Student: The target is a barstar (barnase inhibitor) domain-containing protein from Micrococcales.
Target sequence: MGMTAHVRDFRGEILDRGGRDVRELVDAARRAGLPFLANVDEYDDTVFNRMQAAVVADELHELSHRGLGGPIFDEVLQMIGRTQERPHRYLVFNGD
Starting antibody Fv, heavy chain (HC) then light chain (LC), each numbered sequentially: VH: QVQLVQSGAEVKKPGASVKVSCKASGYTFTDYLIHWVRQAPGQGLEYMGWINPDNGETNYAQKFQGRVTMTRDTSISTVYMEVRRLRSDDTAVYYCATHIYRNSVWGQGTLVTVSS VL: DIVMTQSPSSLSASVGDRVTITCRASQNVYPYVHWYQHEPGKAPKLLIYAASNLQGGVTSRFSGSGSGTDFTLTISTLQPEDFATYYCLQDKGKRFTFGGGTKVDIK

A model of the two together, with the target as the first chain:
Amino acid sequence: MGMTAHVRDFRGEILDRGGRDVRELVDAARRAGLPFLANVDEYDDTVFNRMQAAVVADELHELSHRGLGGPIFDEVLQMIGRTQERPHRYLVFNGD
Amino acid sequence: QVQLVQSGAEVKKPGASVKVSCKASGYTFTDYLIHWVRQAPGQGLEYMGWINPDNGETNYAQKFQGRVTMTRDTSISTVYMEVRRLRSDDTAVYYCATHIYRNSVWGQGTLVTVSS
Amino acid sequence: DIVMTQSPSSLSASVGDRVTITCRASQNVYPYVHWYQHEPGKAPKLLIYAASNLQGGVTSRFSGSGSGTDFTLTISTLQPEDFATYYCLQDKGKRFTFGGGTKVDIK
Repeated sequence: MGMTAHVRDFRGEILDRGGRDVRELVDAARRAGLPFLANVDEYDDTVFNRMQAAVVADELHELSHRGLGGPIFDEVLQMIGRTQERPHRYLVFNGD
Repeated sequence: QVQLVQSGAEVKKPGASVKVSCKASGYTFTDYLIHWVRQAPGQGLEYMGWINPDNGETNYAQKFQGRVTMTRDTSISTVYMEVRRLRSDDTAVYYCATHIYRNSVWGQGTLVTVSS
Repeated sequence: DIVMTQSPSSLSASVGDRVTITCRASQNVYPYVHWYQHEPGKAPKLLIYAASNLQGGVTSRFSGSGSGTDFTLTISTLQPEDFATYYCLQDKGKRFTFGGGTKVDIK
């Protein structure tokens, strides 16, 4: 059991659900001082609106410049893309 | 502030090797990948690969596998790119580059001329 | 490997013209396409970061648009200093992929 991410709308409907553990990604963001990902709560949910999710995408992109990458980056970037398609969608990180 | 400074131009014969240096300043050297790109006369930009200065991991474009070696010396914030078994079509300007959040920094370029 | 298809490969234009250059990615690269101006003997100069963000110090004649797979660089009113070769670059992951370049010539 680990930390995962999903996309939901304003009604709470889950539009996209990630299955990969994002804890290593969040830890790397904390070491790099990336403020949006660094604020993901280890135990509670963290919710980003579509504007904040765009910043999270830029932080992921910055992590790739630092040599991190792989399937979890693509998974989270895809979910962020879903938040950008329509208003009132949210990127949610579920705490462990 | 962020700066990449490369070694000077080189003239080599076919079959020789060349090693180009790229010294970084203005940021934490081990935090960001360094990429190598070249441009032969009349050609577009050609990607060669990257090195992670933190752990020395490398990734080379397929065309350069087996002929290119990238290394680093963290004590002087410098990466090196070596091309072995040079051919005349390796004549190019070689650039190092790094992408740092919303910015792109390139070295000034190093002309390597391979001629008999 | 992500292939960037850039067009046209060259064009001739007059000062004052609107110039449009396109890149198509072989897969979704989100907004992570960047546009560079390159003159022989100089390092490439970043114009547009992440599809549409104008870099500081770059004239507002340059603009970019697109997301996903289709991207456009526009020069609204071509000036003499804009005659150069332009490249798109994707860096969604760790490796770069360049478009083939567009040489913009006077006349």

Tutor: Structures and outcomes alike are computed, not measured: each effect reported here rests on an interface score from a structure prediction model.

Student: The first trial pairs two mutations in the heavy chain, Y32F in CDR-H1 and Y101F in CDR-H3. What happens?

Tutor: Computed binding goes down by a large margin, so the template stays as it is. In the template, HC Tyr32 hydrogen-bonds to the target's Glu62 and Arg66 and lies against Glu62, His65 and Arg66. HC Tyr101 rests on Glu62 and also bonds to it through its own backbone. With both mutations, the model no longer places the antibody reliably. Phe keeps the ring but loses the polar hydroxyl, which probably matters beside charged residues. The trial can't say which Tyr matters more.

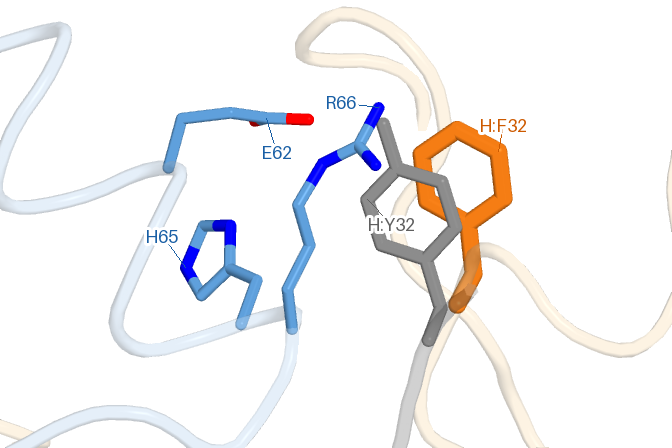
HC Y32F, laid onto the earlier design's pose, with the old side chain in gray, the new one in orange and the target's Glu62, His65 and Arg66 in blue. Dashes in these pictures mark polar contacts in a single prediction; some don't hold up in repeat predictions, and the text doesn't count them.

Student: Next is a single mutation in CDR-H1, HC L33H. How does it fare?

Tutor: It is a much poorer predicted binder, and the template is kept. HC Leu33 shares a backbone-to-backbone hydrogen bond with the target's His65, and its side chain sits against Gly67. With His there, the predicted placement becomes unreliable. A likely reason is that a polar ring is a poor substitute for a compact, greasy side chain at this spot.

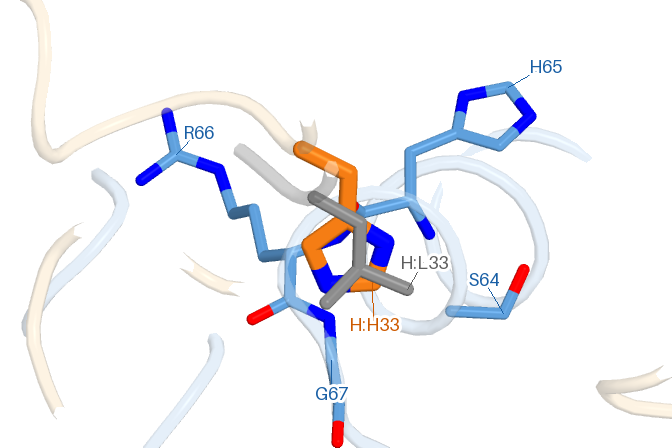
HC L33H, laid onto the earlier design's pose, near the target's Ser64, His65, Arg66 and Gly67.

Student: On the light chain, the trial is D91S in CDR-L3. Does the template change?

Tutor: No, the modelled interaction gets far weaker. LC Asp91 is busy in the template: its side chain hydrogen-bonds to the target's His61 and His65, its backbone also bonds to His61, and it packs against that same residue. The Ser variant has no dependable predicted pose. Ser is polar but uncharged, so the loss of a negative charge facing two histidines may be what hurts.

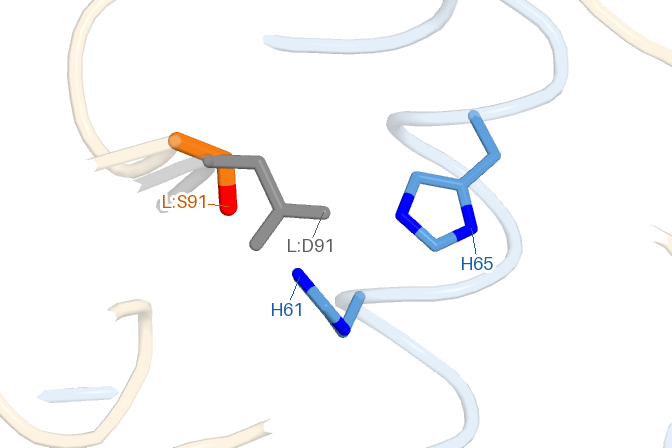
LC D91S, laid onto the earlier design's pose, near the target's His61 and His65.

Student: Now one mutation on each chain: HC Y101L in CDR-H3 and LC Y49R in the framework.

Tutor: Together they are expected to reduce affinity, plainly though less drastically than the earlier trials. HC Leu101 keeps the backbone hydrogen bond to the target's Glu62 but loses Tyr's packing there. LC Tyr49 hydrogen-bonds to His61, whereas Arg49 only grazes Asp58. Nearby, LC Tyr30 comes away from Leu77, and LC Tyr32 loses its hydrogen bonds to Asp58. The two mutations can't be separated, but swapping a polar aromatic for a charged chain at LC 49 may account for part of the light chain's losses.

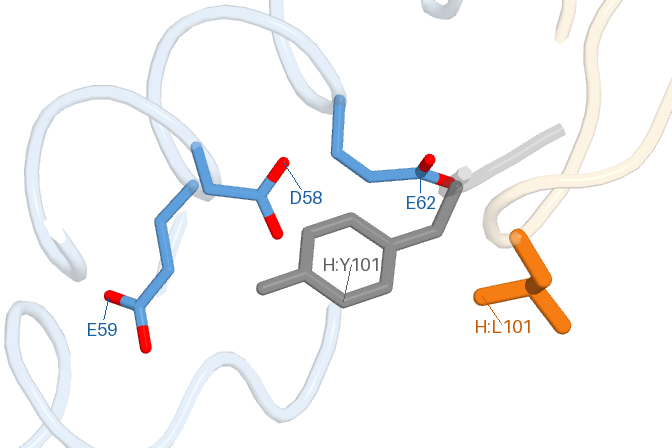
HC Y101L near the target's Asp58, Glu59 and Glu62.

Student: And LC Y30R, in CDR-L1, made on the same template?

Tutor: Computed binding drops steeply. LC Tyr30 packs on the target's Leu77, and Arg30 gives that up for a glancing touch on Gln84. The inference is simple: Leu77 is nonpolar, and an aromatic ring suits it better than a charged chain.

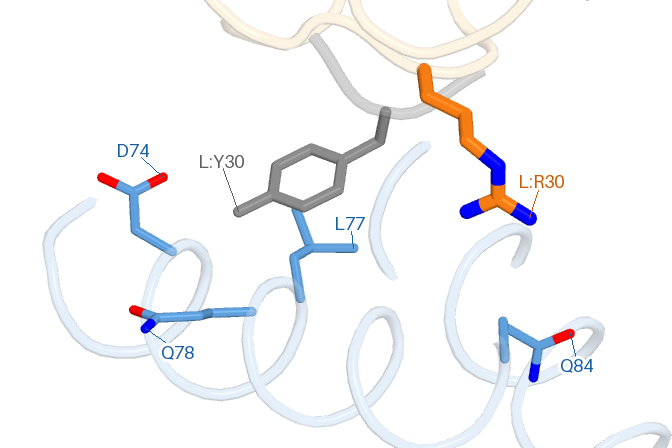
LC Y30R near the target's Asp74, Leu77, Gln78 and Gln84.

Student: The next trial again spans both chains, with HC R102E in CDR-H3 and LC Y49M in the framework.

Tutor: The pair is a far poorer predicted binder, so neither mutation is carried forward. HC Arg102 has no steady contact in the template. As Glu, it forms a salt bridge with the target's Arg31, but in a different overall pose. LC Met49 loses Tyr's hydrogen bond to His61 and merely brushes His65 and Leu68. The charge reversal at HC 102 may favor the new arrangement, and one new salt bridge evidently doesn't make up for what is lost.

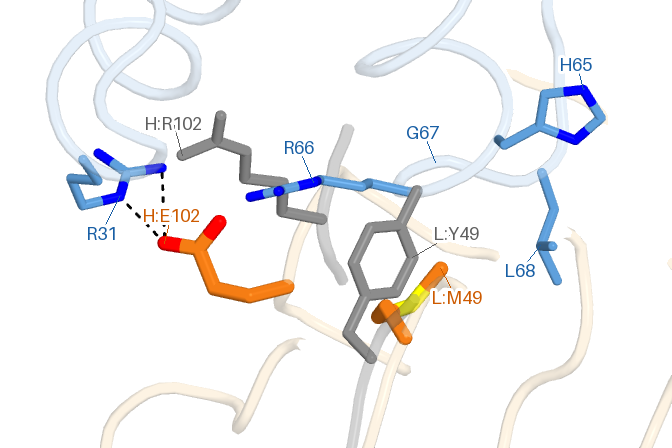
HC R102E and LC Y49M, with the old binder laid onto the new pose, near the target's Arg31, His65, Arg66, Gly67 and Leu68.

Student: Back to CDR-H1, with two neighbors mutated together: HC D31W/Y32F.

Tutor: The modelled interaction weakens severely, and the predicted placement is no longer trustworthy. In the template, HC Asp31 forms a salt bridge with the target's Arg66, and HC Tyr32 hydrogen-bonds to both Glu62 and Arg66. Trp can't supply the negative charge, and Phe can't supply the hydroxyl, so Arg66 probably loses polar partners on two sides. How much each mutation contributes remains open.

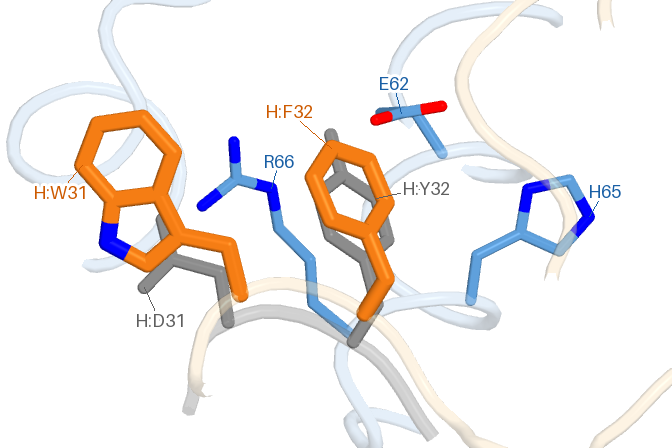
HC D31W and Y32F, laid onto the earlier design's pose, near the target's Glu62, His65 and Arg66.

Student: HC position 33 comes up again, this time as L33F. Phe is nonpolar, like Leu.

Tutor: Even so, it is expected to reduce affinity greatly. The model loses its grip on how the antibody sits, just as it does with His. Since Phe is greasy too, polarity can't be the whole story. Its larger ring may simply be too big for the place where Leu meets the target's Gly67.

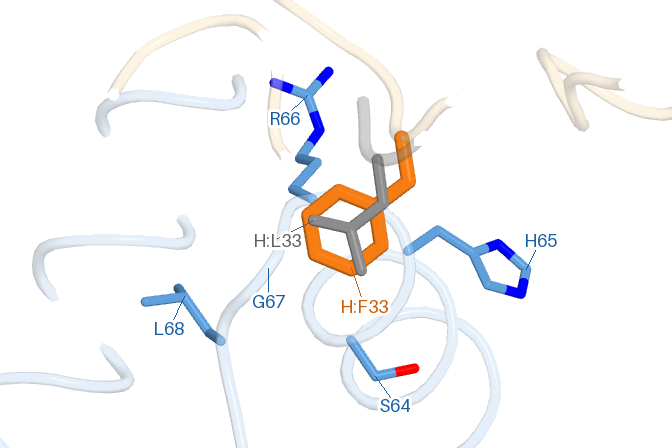
HC L33F, laid onto the earlier design's pose, near the target's Ser64, His65, Arg66, Gly67 and Leu68.

Student: What about HC Y101R, a single mutation in CDR-H3?

Tutor: This one is a better predicted binder, by a plain margin, and Arg101 joins the template. The contacts don't readily explain the gain: the backbone hydrogen bond to the target's Glu62 stays, while Tyr's packing on that residue goes. One possibility is that a positive charge is welcome near the negative Glu62.

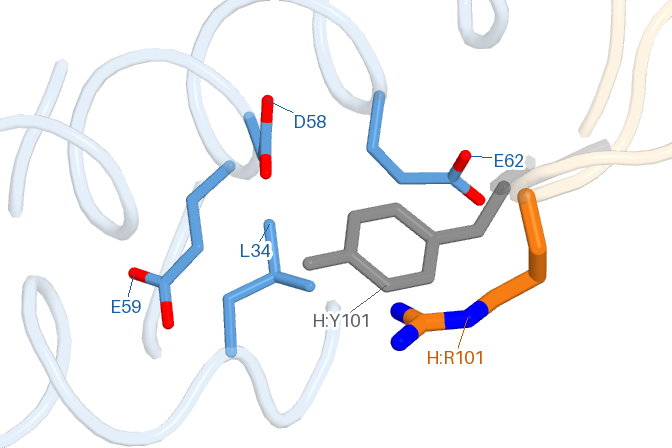
HC Y101R near the target's Leu34, Asp58, Glu59 and Glu62.

Student: With Arg101 in place, the next trial is HC L33G.

Tutor: Computed binding falls sharply, and the template keeps Leu33. Here too the predicted pose becomes unreliable. Gly has no side chain to set against the target's Gly67, and its flexibility may also unsettle the loop. So His, Phe and Gly all fail at this position in the predictions, which points to a side chain that is both nonpolar and moderate in size.

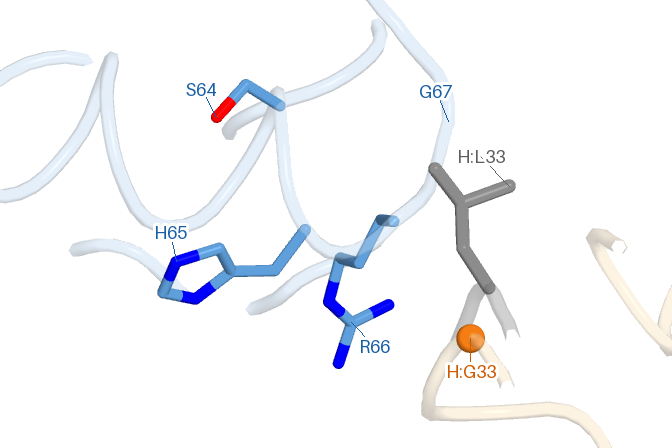
HC L33G, laid onto the earlier design's pose, near the target's Ser64, His65, Arg66 and Gly67.

Student: Then come HC H99F in CDR-H3 and LC K94S in CDR-L3, tried together.

Tutor: The modelled interaction gets plainly stronger, and both mutations enter the template. HC Phe99 still packs on the target's His65, though the backbone hydrogen bond made by His99 is gone. LC Lys94 touches Ser64 and Gly67 and bonds to Gly67's backbone; Ser94 has no lasting contact. Elsewhere, HC Arg101 now reaches the backbone of Ala32 with its side chain, and LC Tyr32 trades its hydrogen bonds to Asp58 for packing on Leu77. An aromatic ring against His65 is a plausible help, but the pair can't be split.

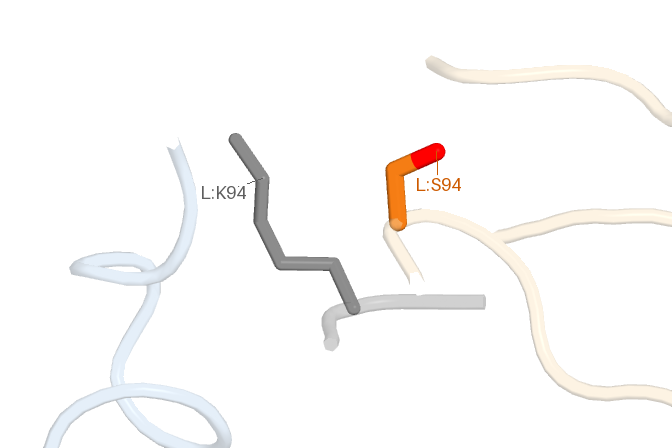
LC K94S, with the old binder laid onto the new pose; no target residue is close enough to be drawn.

Student: On that updated template, the light chain takes Y49T and D91N together.

Tutor: That pair is a far poorer predicted binder and is dropped. LC Tyr49 hydrogen-bonds to the target's His61, and LC Asp91 bonds to His61 and His65. Neither replacement is placed dependably. Asn is close to Asp in size but has no charge, so this fits the idea that the negative charge matters, although Y49T may share the blame.

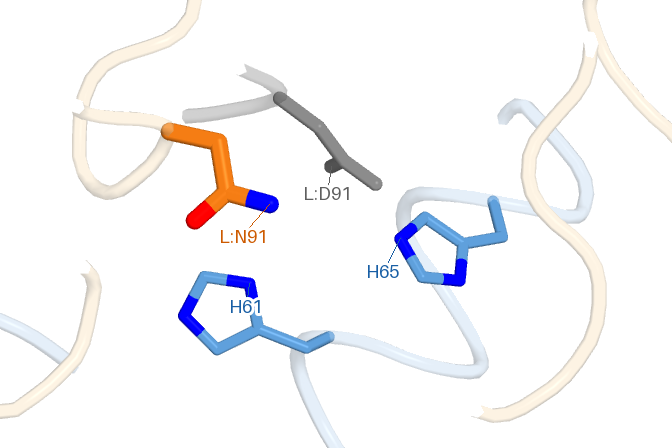
LC D91N near the target's His61 and His65.

Student: HC D54E, in CDR-H2, keeps the charge and lengthens the side chain. What does it do?

Tutor: Predicted affinity is essentially unchanged, and the template keeps Asp54. Neither Asp nor Glu makes steady contact with the target, which probably explains the indifference.

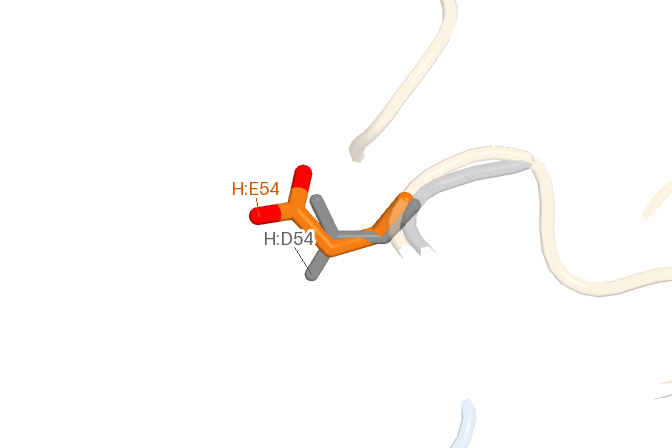
HC D54E; no target residue is close enough to be drawn.

Student: Next is LC F96V, in CDR-L3.

Tutor: Computed binding suffers a large loss. That is more than the direct contacts explain, because LC Phe96 only skims the target's His65 and Val96 doesn't hold even that. Other contacts disappear as well: HC Asp31 packing on Arg66, HC Arg101 bonding to the backbone of Ala32, and LC Tyr30 packing on Leu77. Perhaps the bulky ring helps support the surrounding loops, and the smaller Val doesn't.

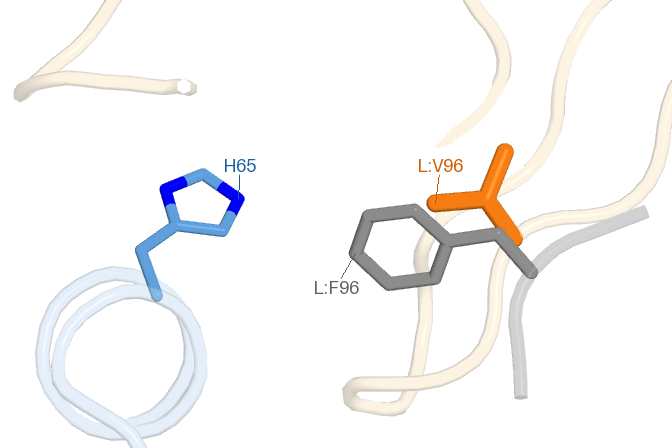
LC F96V near the target's His65.

Student: HC position 101 returns with R101T.

Tutor: It is expected to reduce affinity heavily, so Arg101 stays. Thr keeps the backbone hydrogen bond to the target's Glu62 but loses the side-chain bond to the backbone of Ala32, and HC Asp31 no longer packs on Arg66. Thr is short and uncharged, so it probably can't do what the long, positive Arg does.

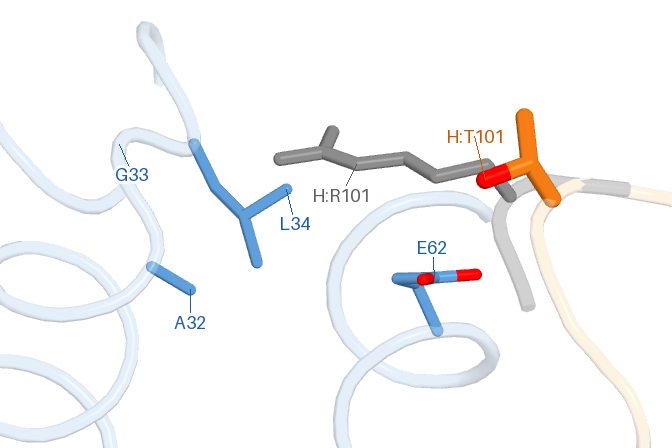
HC R101T near the target's Ala32, Gly33, Leu34 and Glu62.

Student: And HC Y32W, which keeps an aromatic ring in CDR-H1?

Tutor: The modelled interaction becomes much weaker, and Tyr32 stays. Trp32 still packs on the target's Glu62, His65 and Arg66, but the hydrogen bonds to Glu62 and Arg66 are lost. HC Arg101 shifts too: it gains a salt bridge with Glu62 but sits near the like-charged Arg66, and it gives up its bond to Ala32 and its backbone bond to Glu62. Packing alone seems not to be enough here; Tyr's hydroxyl probably counts.

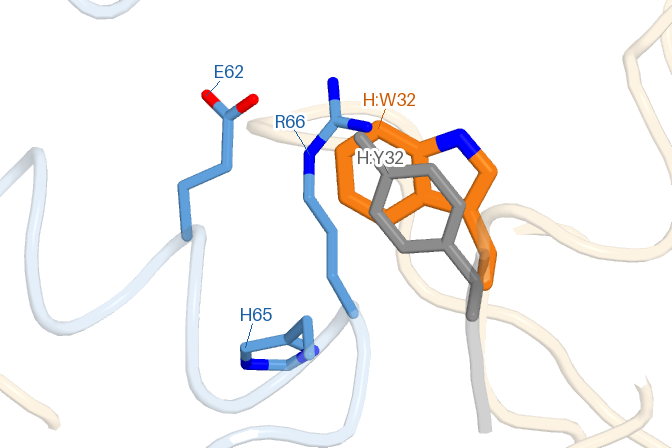
HC Y32W near the target's Glu62, His65 and Arg66.

Student: So which design ends up best?

Tutor: The template carrying HC Y101R, HC H99F and LC K94S, which is a far better predicted binder than the starting design.
Final sequence: VH: QVQLVQSGAEVKKPGASVKVSCKASGYTFTDYLIHWVRQAPGQGLEYMGWINPDNGETNYAQKFQGRVTMTRDTSISTVYMEVRRLRSDDTAVYYCATFIRRNSVWGQGTLVTVSS VL: DIVMTQSPSSLSASVGDRVTITCRASQNVYPYVHWYQHEPGKAPKLLIYAASNLQGGVTSRFSGSGSGTDFTLTISTLQPEDFATYYCLQDKGSRFTFGGGTKVDIK

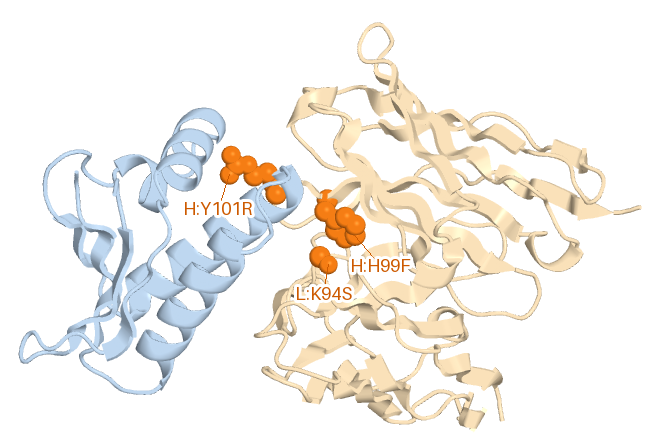
The whole final complex, with the target in pale blue, the binder in pale orange and the side chains that differ from the start as orange spheres.

Student: What does this target want from a binder?

Tutor: The predictions favor these choices:

On the heavy chain, keep Tyr at 32, where a ring and a hydroxyl together serve Glu62, His65 and Arg66; Trp alone fails. Keep Leu at 33, beside Gly67, and avoid polar, larger or missing side chains. Put a long, positive Arg at 101, near Glu62 and Ala32. Phe at 99 against His65 looks favorable, but it is only tested together with LC Ser94. An acidic Asp31 suits Arg66, though its own weight is never isolated.

On the light chain, keep an aromatic Tyr at 30 for Leu77, not a charged Arg. Keep a negative Asp at 91 for His61 and His65. Keep Phe at 96, even though its role is unclear. Tyr49 bonds to His61 and is probably worth keeping, but every change there comes with another mutation.

Above all, avoid removing charge or hydroxyl groups that face the target's charged residues and histidines, and don't count on one new salt bridge to repay a disturbed pose.